Client: The target is a glutathione S-transferase domain protein from Actinomycetes, possibly just one domain of it. Where does my antibody Fv sit on it?

Target: MTVDETLLHLCTPAERAAYELAGRIAPPSLDEVGFVHLSTPDQVALPAQRLFAGRTDLSLLVVDPAVLTDAGVEVRWEPGVPGDPESMRFPHAYGAVPAEAIRAVLPYPPGPDGFTAPQLP

Starting Fv: VH: QVQLVQSGAEVKKPGASVKVSCKASGYTLNYNVSNWMRQAPGQGLEWMGWIIPLLDSSKYADKFQGRVTFTLDTSISTAYMELSRLRSDDTAVYYCARLYRKDKAFDYWGQGTLVTVSS VL: DVVMTQSPLSLPVTLGQPASISCRSSQSLVDSYDDTLLHWYLQKPGQSPQLLIYKASNRASGVPDRFSGSGSGTDFTLKISRVEAEDVGVYYCMQTIEAPITFGQGTKLEIK

Predicted structure:
Amino acid sequence: MTVDETLLHLCTPAERAAYELAGRIAPPSLDEVGFVHLSTPDQVALPAQRLFAGRTDLSLLVVDPAVLTDAGVEVRWEPGVPGDPESMRFPHAYGAVPAEAIRAVLPYPPGPDGFTAPQLP
Amino acid sequence: QVQLVQSGAEVKKPGASVKVSCKASGYTLNYNVSNWMRQAPGQGLEWMGWIIPLLDSSKYADKFQGRVTFTLDTSISTAYMELSRLRSDDTAVYYCARLYRKDKAFDYWGQGTLVTVSS
Amino acid sequence: DVVMTQSPLSLPVTLGQPASISCRSSQSLVDSYDDTLLHWYLQKPGQSPQLLIYKASNRASGVPDRFSGSGSGTDFTLKISRVEAEDVGVYYCMQTIEAPITFGQGTKLEIK
């Protein structure tokens, strides 16, 4: 694990099944935007709530950044739009994430008031 | 196969509001950035702002702040721009465009929606 | 705000001859990952803008190789090696280094 940075990929059951079959994290958004969206634990609740409010079946894939480096998959910390503050930078993997990079698969249910920062082991 | 199709031309009176739709096909709005531009007759392009659903974030150019609102209905893959308290100098063609996030350029544009504001 | 200044604003060209359009930004357009966030668009008469060049020098898909972009930092050039009739329209440079996103004033290319 890097210096206090855990990388997470949020996914649905259908996406998880596709990744397992393909041996890599390559969601449709990879083709659409040019990277795989990742999050830190402090960040992941926002996309979960914005994209999947009410879903109880989401998973977090814990991604090992050292395996990404070894595979030549660059991680950039980027805002969603030009000129956004540094605090809005999300990790983007510029390429499909190999299955070998997945350290853990964690369930990610919402709390009573929606999604919150996950409790990691 | 990416396509942005906008709603049709509108004629409005000063003081009214207009809501322009932009239906996207060939990509999903959720991970993308939707931008709005306008072009007054015989003039250059002017950025109005963006919306990104992933970050729950919208930004409006200063001159439109307080009069413009961007929304999305992801269930029908449609972005909306609503401009209120219309003036005659709001007469323009309004465009939606996708910011392709990897290259940070507008790679696809809607066909444009002419909004005419006259008494 | 980043000011984008194009020159010339009007560009009459003889068919088959080269054309060159300059764009200058009021600040560097190079980001922290060494990408240059300067893009060129063509708006043909009656049409919406179309992307020609992204990140200073990369041709968009389907754009003929007679179009090329170059430049660094704050000074940029779009070149057309041989102007064809379908190249008529208004050319815009645009920056995406920061909000507000800004365009140059436009360069109207005409066949003389």

Consultant: The modelled site includes target E32 to H37, a helix bearing R50 and L51, and strands and loops from R76 to Y94. Numbering is sequential along each chain, without an antibody scheme. All structures and binding outcomes here are computed predictions, unsupported by experiment.

Client: What does heavy-chain Y31D/D56S do?

Consultant: Predicted affinity falls, so the start remains the incumbent, the best design so far. Heavy-chain Y31 originally rests against target S29, H37 and L51, while heavy-chain D56 forms a salt bridge with target R50. The variant cannot be placed reliably, and this pair alone cannot show which substitution is responsible.

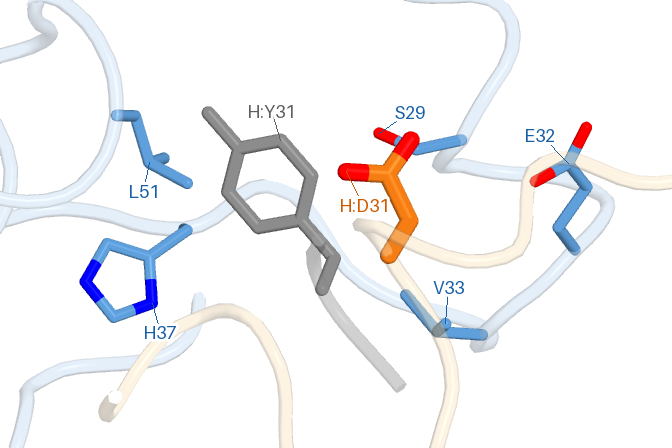
Heavy-chain Y31D near target S29, H37 and L51, with the old side chain gray, the new one orange and target residues blue. Throughout, dashed lines are the polar contacts of just the one model drawn; a bond that most other predictions lack is treated as absent in the text.

Client: How does heavy-chain Y100D fare?

Consultant: It is far inferior by the score. The tyrosine, in CDR-H3, lies against target E32 and V33; with aspartate, no dependable binding arrangement emerges. Losing a broad ring and bringing negative charge toward a glutamate probably both hurt.

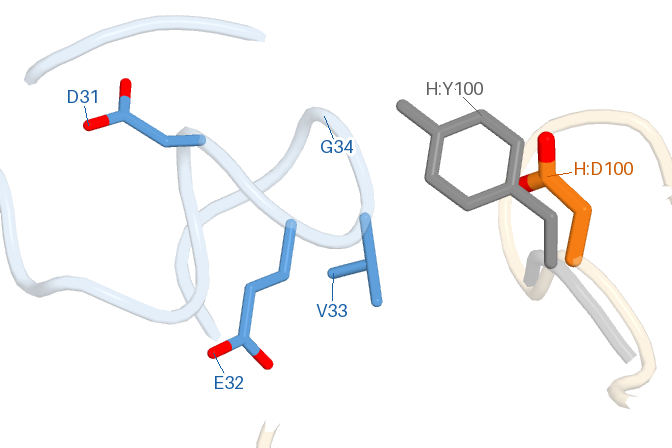
Heavy-chain Y100D beside target D31, E32, V33 and G34.

Client: And heavy-chain D56S alone?

Consultant: Predicted affinity is essentially unchanged, and the incumbent stays. In CDR-H2, serine replaces the salt bridge to target R50 with a hydrogen bond. Elsewhere, contacts form with target P82 and G83, while packing against H37 is lost. The charge seems dispensable, which implicates heavy-chain Y31D, alone or in combination, in the earlier decline.

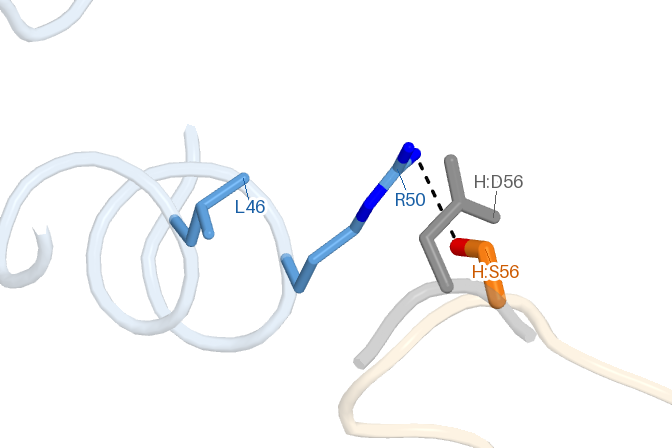
Heavy-chain D56S with target L46 and R50.

Client: What about heavy-chain R101Q?

Consultant: Predicted affinity rises sharply, making this design the incumbent. Glutamine nestles against target V33 and F35, as arginine does. The additions come elsewhere: heavy-chain L55 meets target G80, heavy-chain L99 meets target P82, and light-chain A99 forms a backbone-to-backbone hydrogen bond with target G83. A shorter, neutral side chain may suit this hydrophobic patch better and let the neighbouring target loop settle against the antibody.

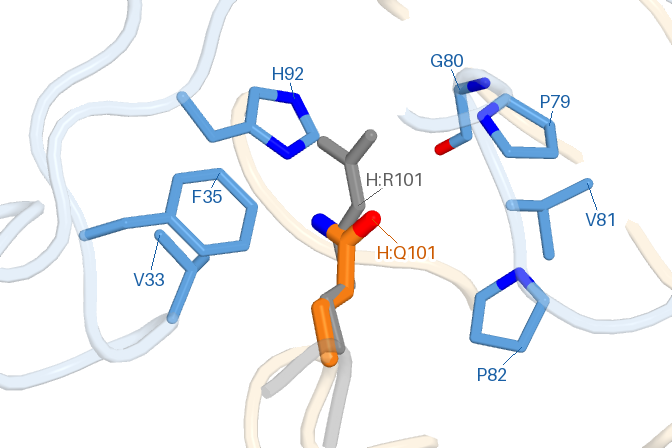
Heavy-chain R101Q among target V33, F35 and P79 to P82.

Client: On that background, what comes of heavy-chain Y31N/P53N?

Consultant: The design is superior by the score, and both substitutions carry forward. In CDR-H1, N31 only grazes target S29, V33 and L51, giving up tyrosine's packing. In CDR-H2, the incumbent's proline scarcely reaches target R50, whereas asparagine hydrogen-bonds to it through both backbone and side chain. Heavy-chain K104 also gains a hydrogen bond to target Y94, while heavy-chain T28 loses its backbone bond to target E32. Engaging the arginine is a plausible benefit, but neither substitution is isolated.

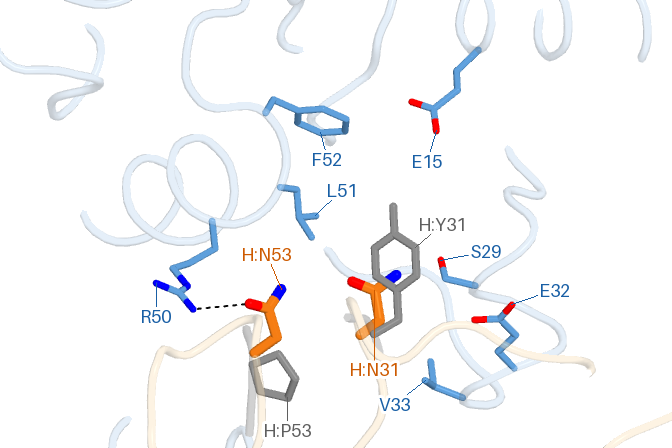
Heavy-chain Y31N/P53N with target S29, V33, R50 and L51.

Client: What happens with light-chain S32Q/Y33E?

Consultant: Predicted affinity falls. In CDR-L1, Q32 turns a faint contact with target R89 into a hydrogen bond, and E33 adds a salt bridge to the same arginine. However, tyrosine's bond to the target W77 backbone disappears, as does the bond from heavy-chain K104 to target Y94. The new glutamate also sits near target E78, so repulsion and lost bonds may outweigh the gains.

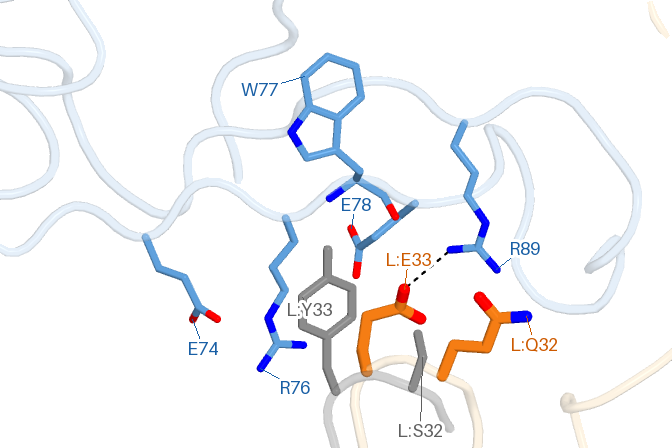
Light-chain S32Q/Y33E near target R76, W77, E78 and R89.

Client: Suppose heavy-chain Q101R is paired with light-chain I97N?

Consultant: That design is inferior by the score. Arginine keeps the contacts with target V33 and F35 and bonds to the G80 backbone, but contacts elsewhere with target V81, G83 and Y94 are lost. Light-chain position 97 is peripheral with either residue. The result fits the earlier preference for glutamine, though the light-chain substitution could contribute.

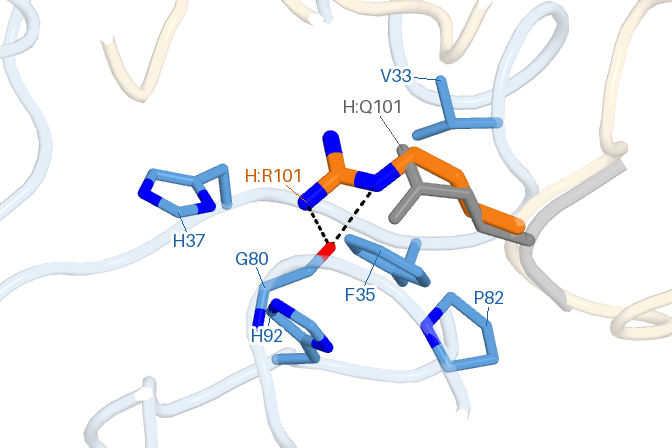
Heavy-chain Q101R with target V33, F35, G80 and P82.

Client: How does heavy-chain Y100D behave in the current incumbent?

Consultant: Predicted affinity again falls steeply. Tyrosine covers target E32, V33 and G34, while aspartate makes no lasting contact. Heavy-chain T28 and N32 also lose their hydrogen bonds to target E32, suggesting that the ring helps support the network around that glutamate.

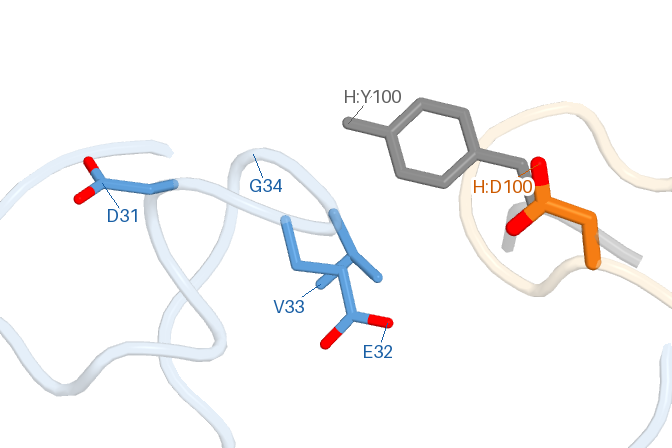
Heavy-chain Y100D alongside target D31 to G34.

Client: What is the effect of heavy-chain T28S?

Consultant: It is about level by the score, so threonine stays. The side-chain hydrogen bond from this CDR-H1 position to target E32 gives way to a backbone one. Threonine's extra methyl group appears to matter little.

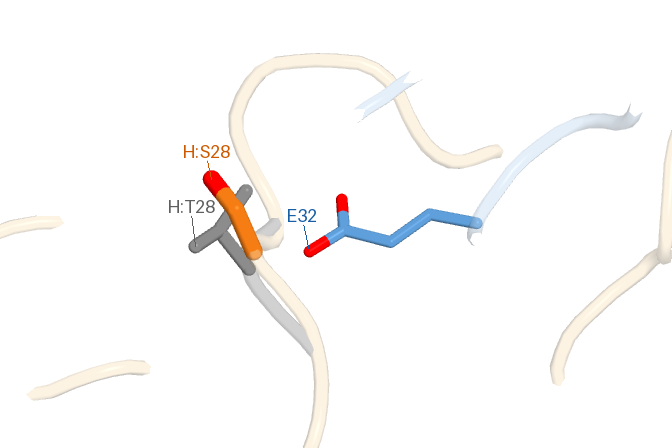
Heavy-chain T28S next to target E32.

Client: And heavy-chain K102Y?

Consultant: Here predicted affinity falls. Both residues form a backbone-to-backbone bond with target V33 and lean against G34 and Y94. Neighbouring heavy-chain Q101 loses its packing with target V33, perhaps displaced by the ring, but the contacts otherwise explain little.

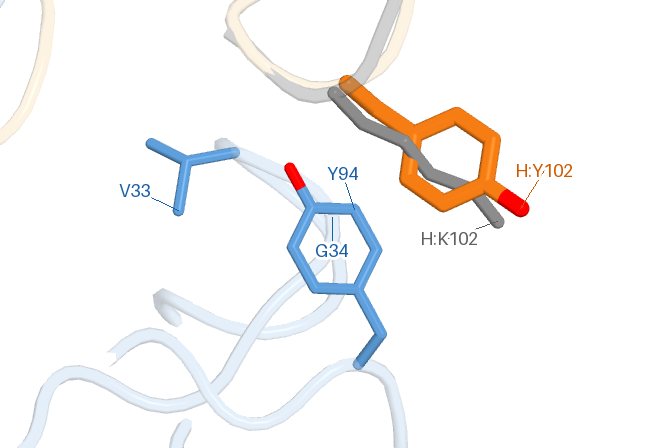
Heavy-chain K102Y with target V33, G34 and Y94.

Client: Where does light-chain A99Y stand?

Consultant: By the score, it is inferior to the incumbent. Alanine, in CDR-L3, pairs its backbone with that of target G83. Tyrosine spreads over target V81 to D84 and bonds to the P82 backbone instead. Meanwhile, heavy-chain V33, W50 and K104 lose contacts with target V81, D84 and Y94, respectively, although heavy-chain L54 gains one with target L46. The added bulk probably disturbs the fit around this loop.

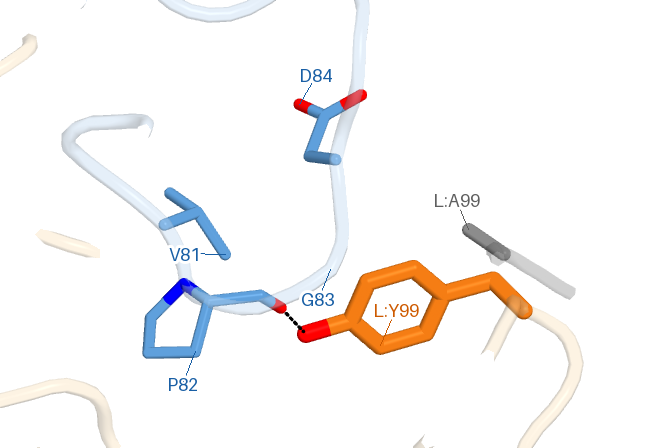
Light-chain A99Y beside target V81 to D84.

Client: What of heavy-chain N32H together with light-chain I97Y?

Consultant: Predicted affinity falls with this pair. Asparagine hydrogen-bonds to target E32; histidine bonds to that residue's backbone instead and presses against it and target V33. Heavy-chain T28 loses its bond to the glutamate too. Light-chain position 97 only brushes target G83 and P85 either way. A weakened hold on the glutamate is a reasonable explanation, though the two effects cannot be separated.

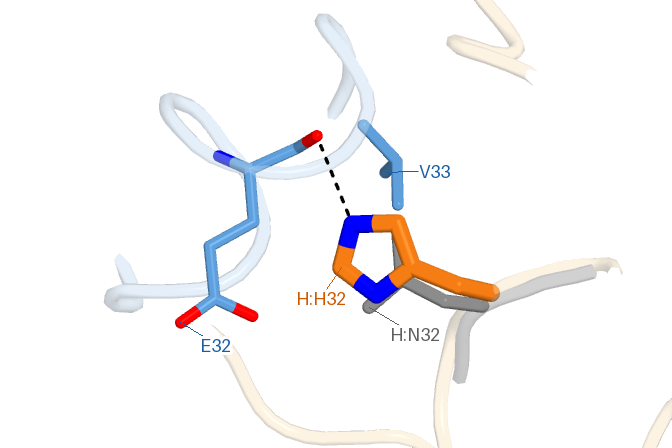
Heavy-chain N32H with target E32 and V33.

Client: How does heavy-chain K104Y compare?

Consultant: It is inferior by the score, by a wide margin. This CDR-H3 lysine forms a salt bridge with target E78, hydrogen-bonds to Y94 and lies along P82. Tyrosine touches target P79 and P82 but makes neither polar link, and contacts elsewhere with target E32, G34 and V81 vanish. Ring packing apparently cannot replace a well-placed positive charge.

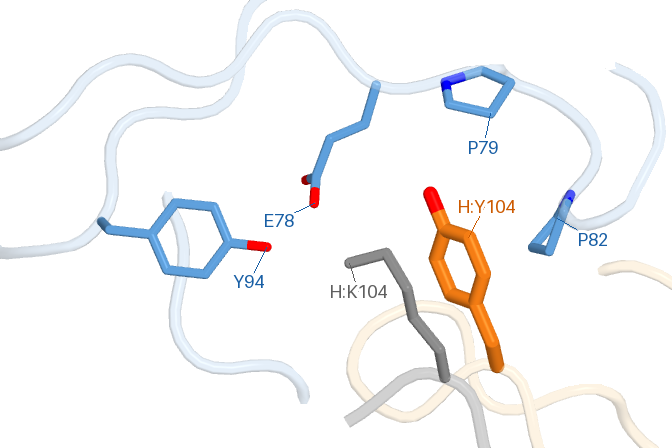
Heavy-chain K104Y among target E78, P79, P82 and Y94.

Client: What does heavy-chain I52L give?

Consultant: Predicted affinity rises, and this becomes the incumbent. Both side chains meet target V81 from CDR-H2. Heavy-chain T28 regains its backbone bond to target E32, while light-chain T96 and E98 lose contacts with target G83 and P85. Leucine branches farther from the backbone and may fit the valine more comfortably, but these mixed changes do not clearly explain the gain.

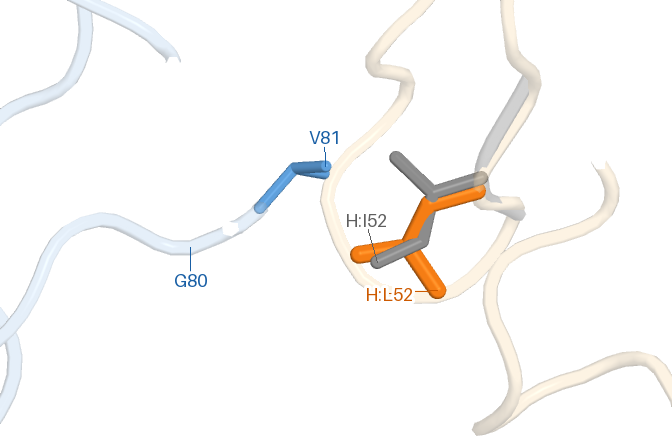
Heavy-chain I52L near target G80 and V81.

Client: And heavy-chain K104R?

Consultant: The design is inferior by the score, so lysine stays. Arginine preserves the interactions with target E78, P82 and Y94, and contacts with target G83 and P85 appear elsewhere. However, its longer side chain brings positive charge close to target R76, and that repulsion may account for the decline.

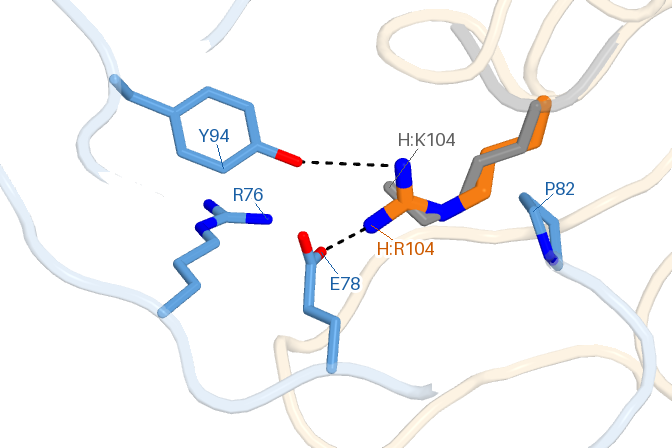
Heavy-chain K104R with target R76, E78, P82 and Y94.

Client: Which design is best overall?

Consultant: The one carrying heavy-chain Y31N/I52L/P53N/R101Q, with the light chain unchanged. It is far superior to the start by the score, and its interface is confidently predicted.

Final Fv: VH: QVQLVQSGAEVKKPGASVKVSCKASGYTLNNNVSNWMRQAPGQGLEWMGWILNLLDSSKYADKFQGRVTFTLDTSISTAYMELSRLRSDDTAVYYCARLYQKDKAFDYWGQGTLVTVSS VL: DVVMTQSPLSLPVTLGQPASISCRSSQSLVDSYDDTLLHWYLQKPGQSPQLLIYKASNRASGVPDRFSGSGSGTDFTLKISRVEAEDVGVYYCMQTIEAPITFGQGTKLEIK

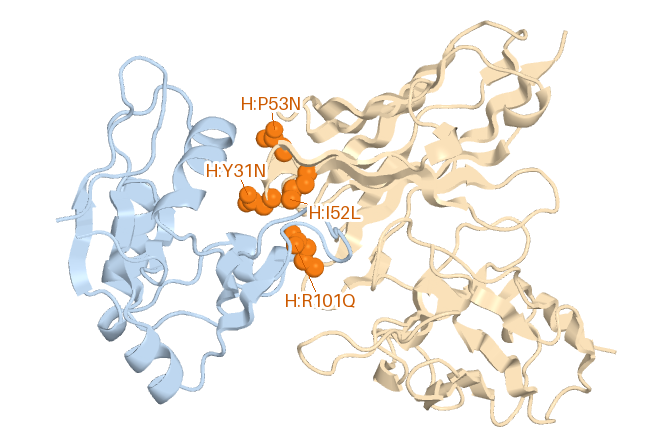
The whole final complex, with the target pale blue, the binder pale orange and side chains that differ from the start as orange spheres.

Client: What does this target want from a binder?

Consultant: In CDR-H3, the predictions favor aromatic heavy-chain Y100 over target E32 to G34, neutral heavy-chain Q101 against target V33 and F35, and positive heavy-chain K104 reaching target E78 and Y94. Around that core, they favor aliphatic heavy-chain L52 on target V81 and small hydrogen-bonding residues: heavy-chain positions 28 and 32 for target E32, and heavy-chain positions 53 and 56 for target R50.

They disfavor aspartate at heavy-chain 100, arginine at heavy-chain 101 or 104, and tyrosine at heavy-chain 102, heavy-chain 104 or light-chain 99. Acidic residues at heavy-chain 31 and light-chain 33 also look unfavorable, though that evidence comes from paired substitutions. Extra contacts seem not to raise predicted affinity when they displace existing bonds or bring like charges together.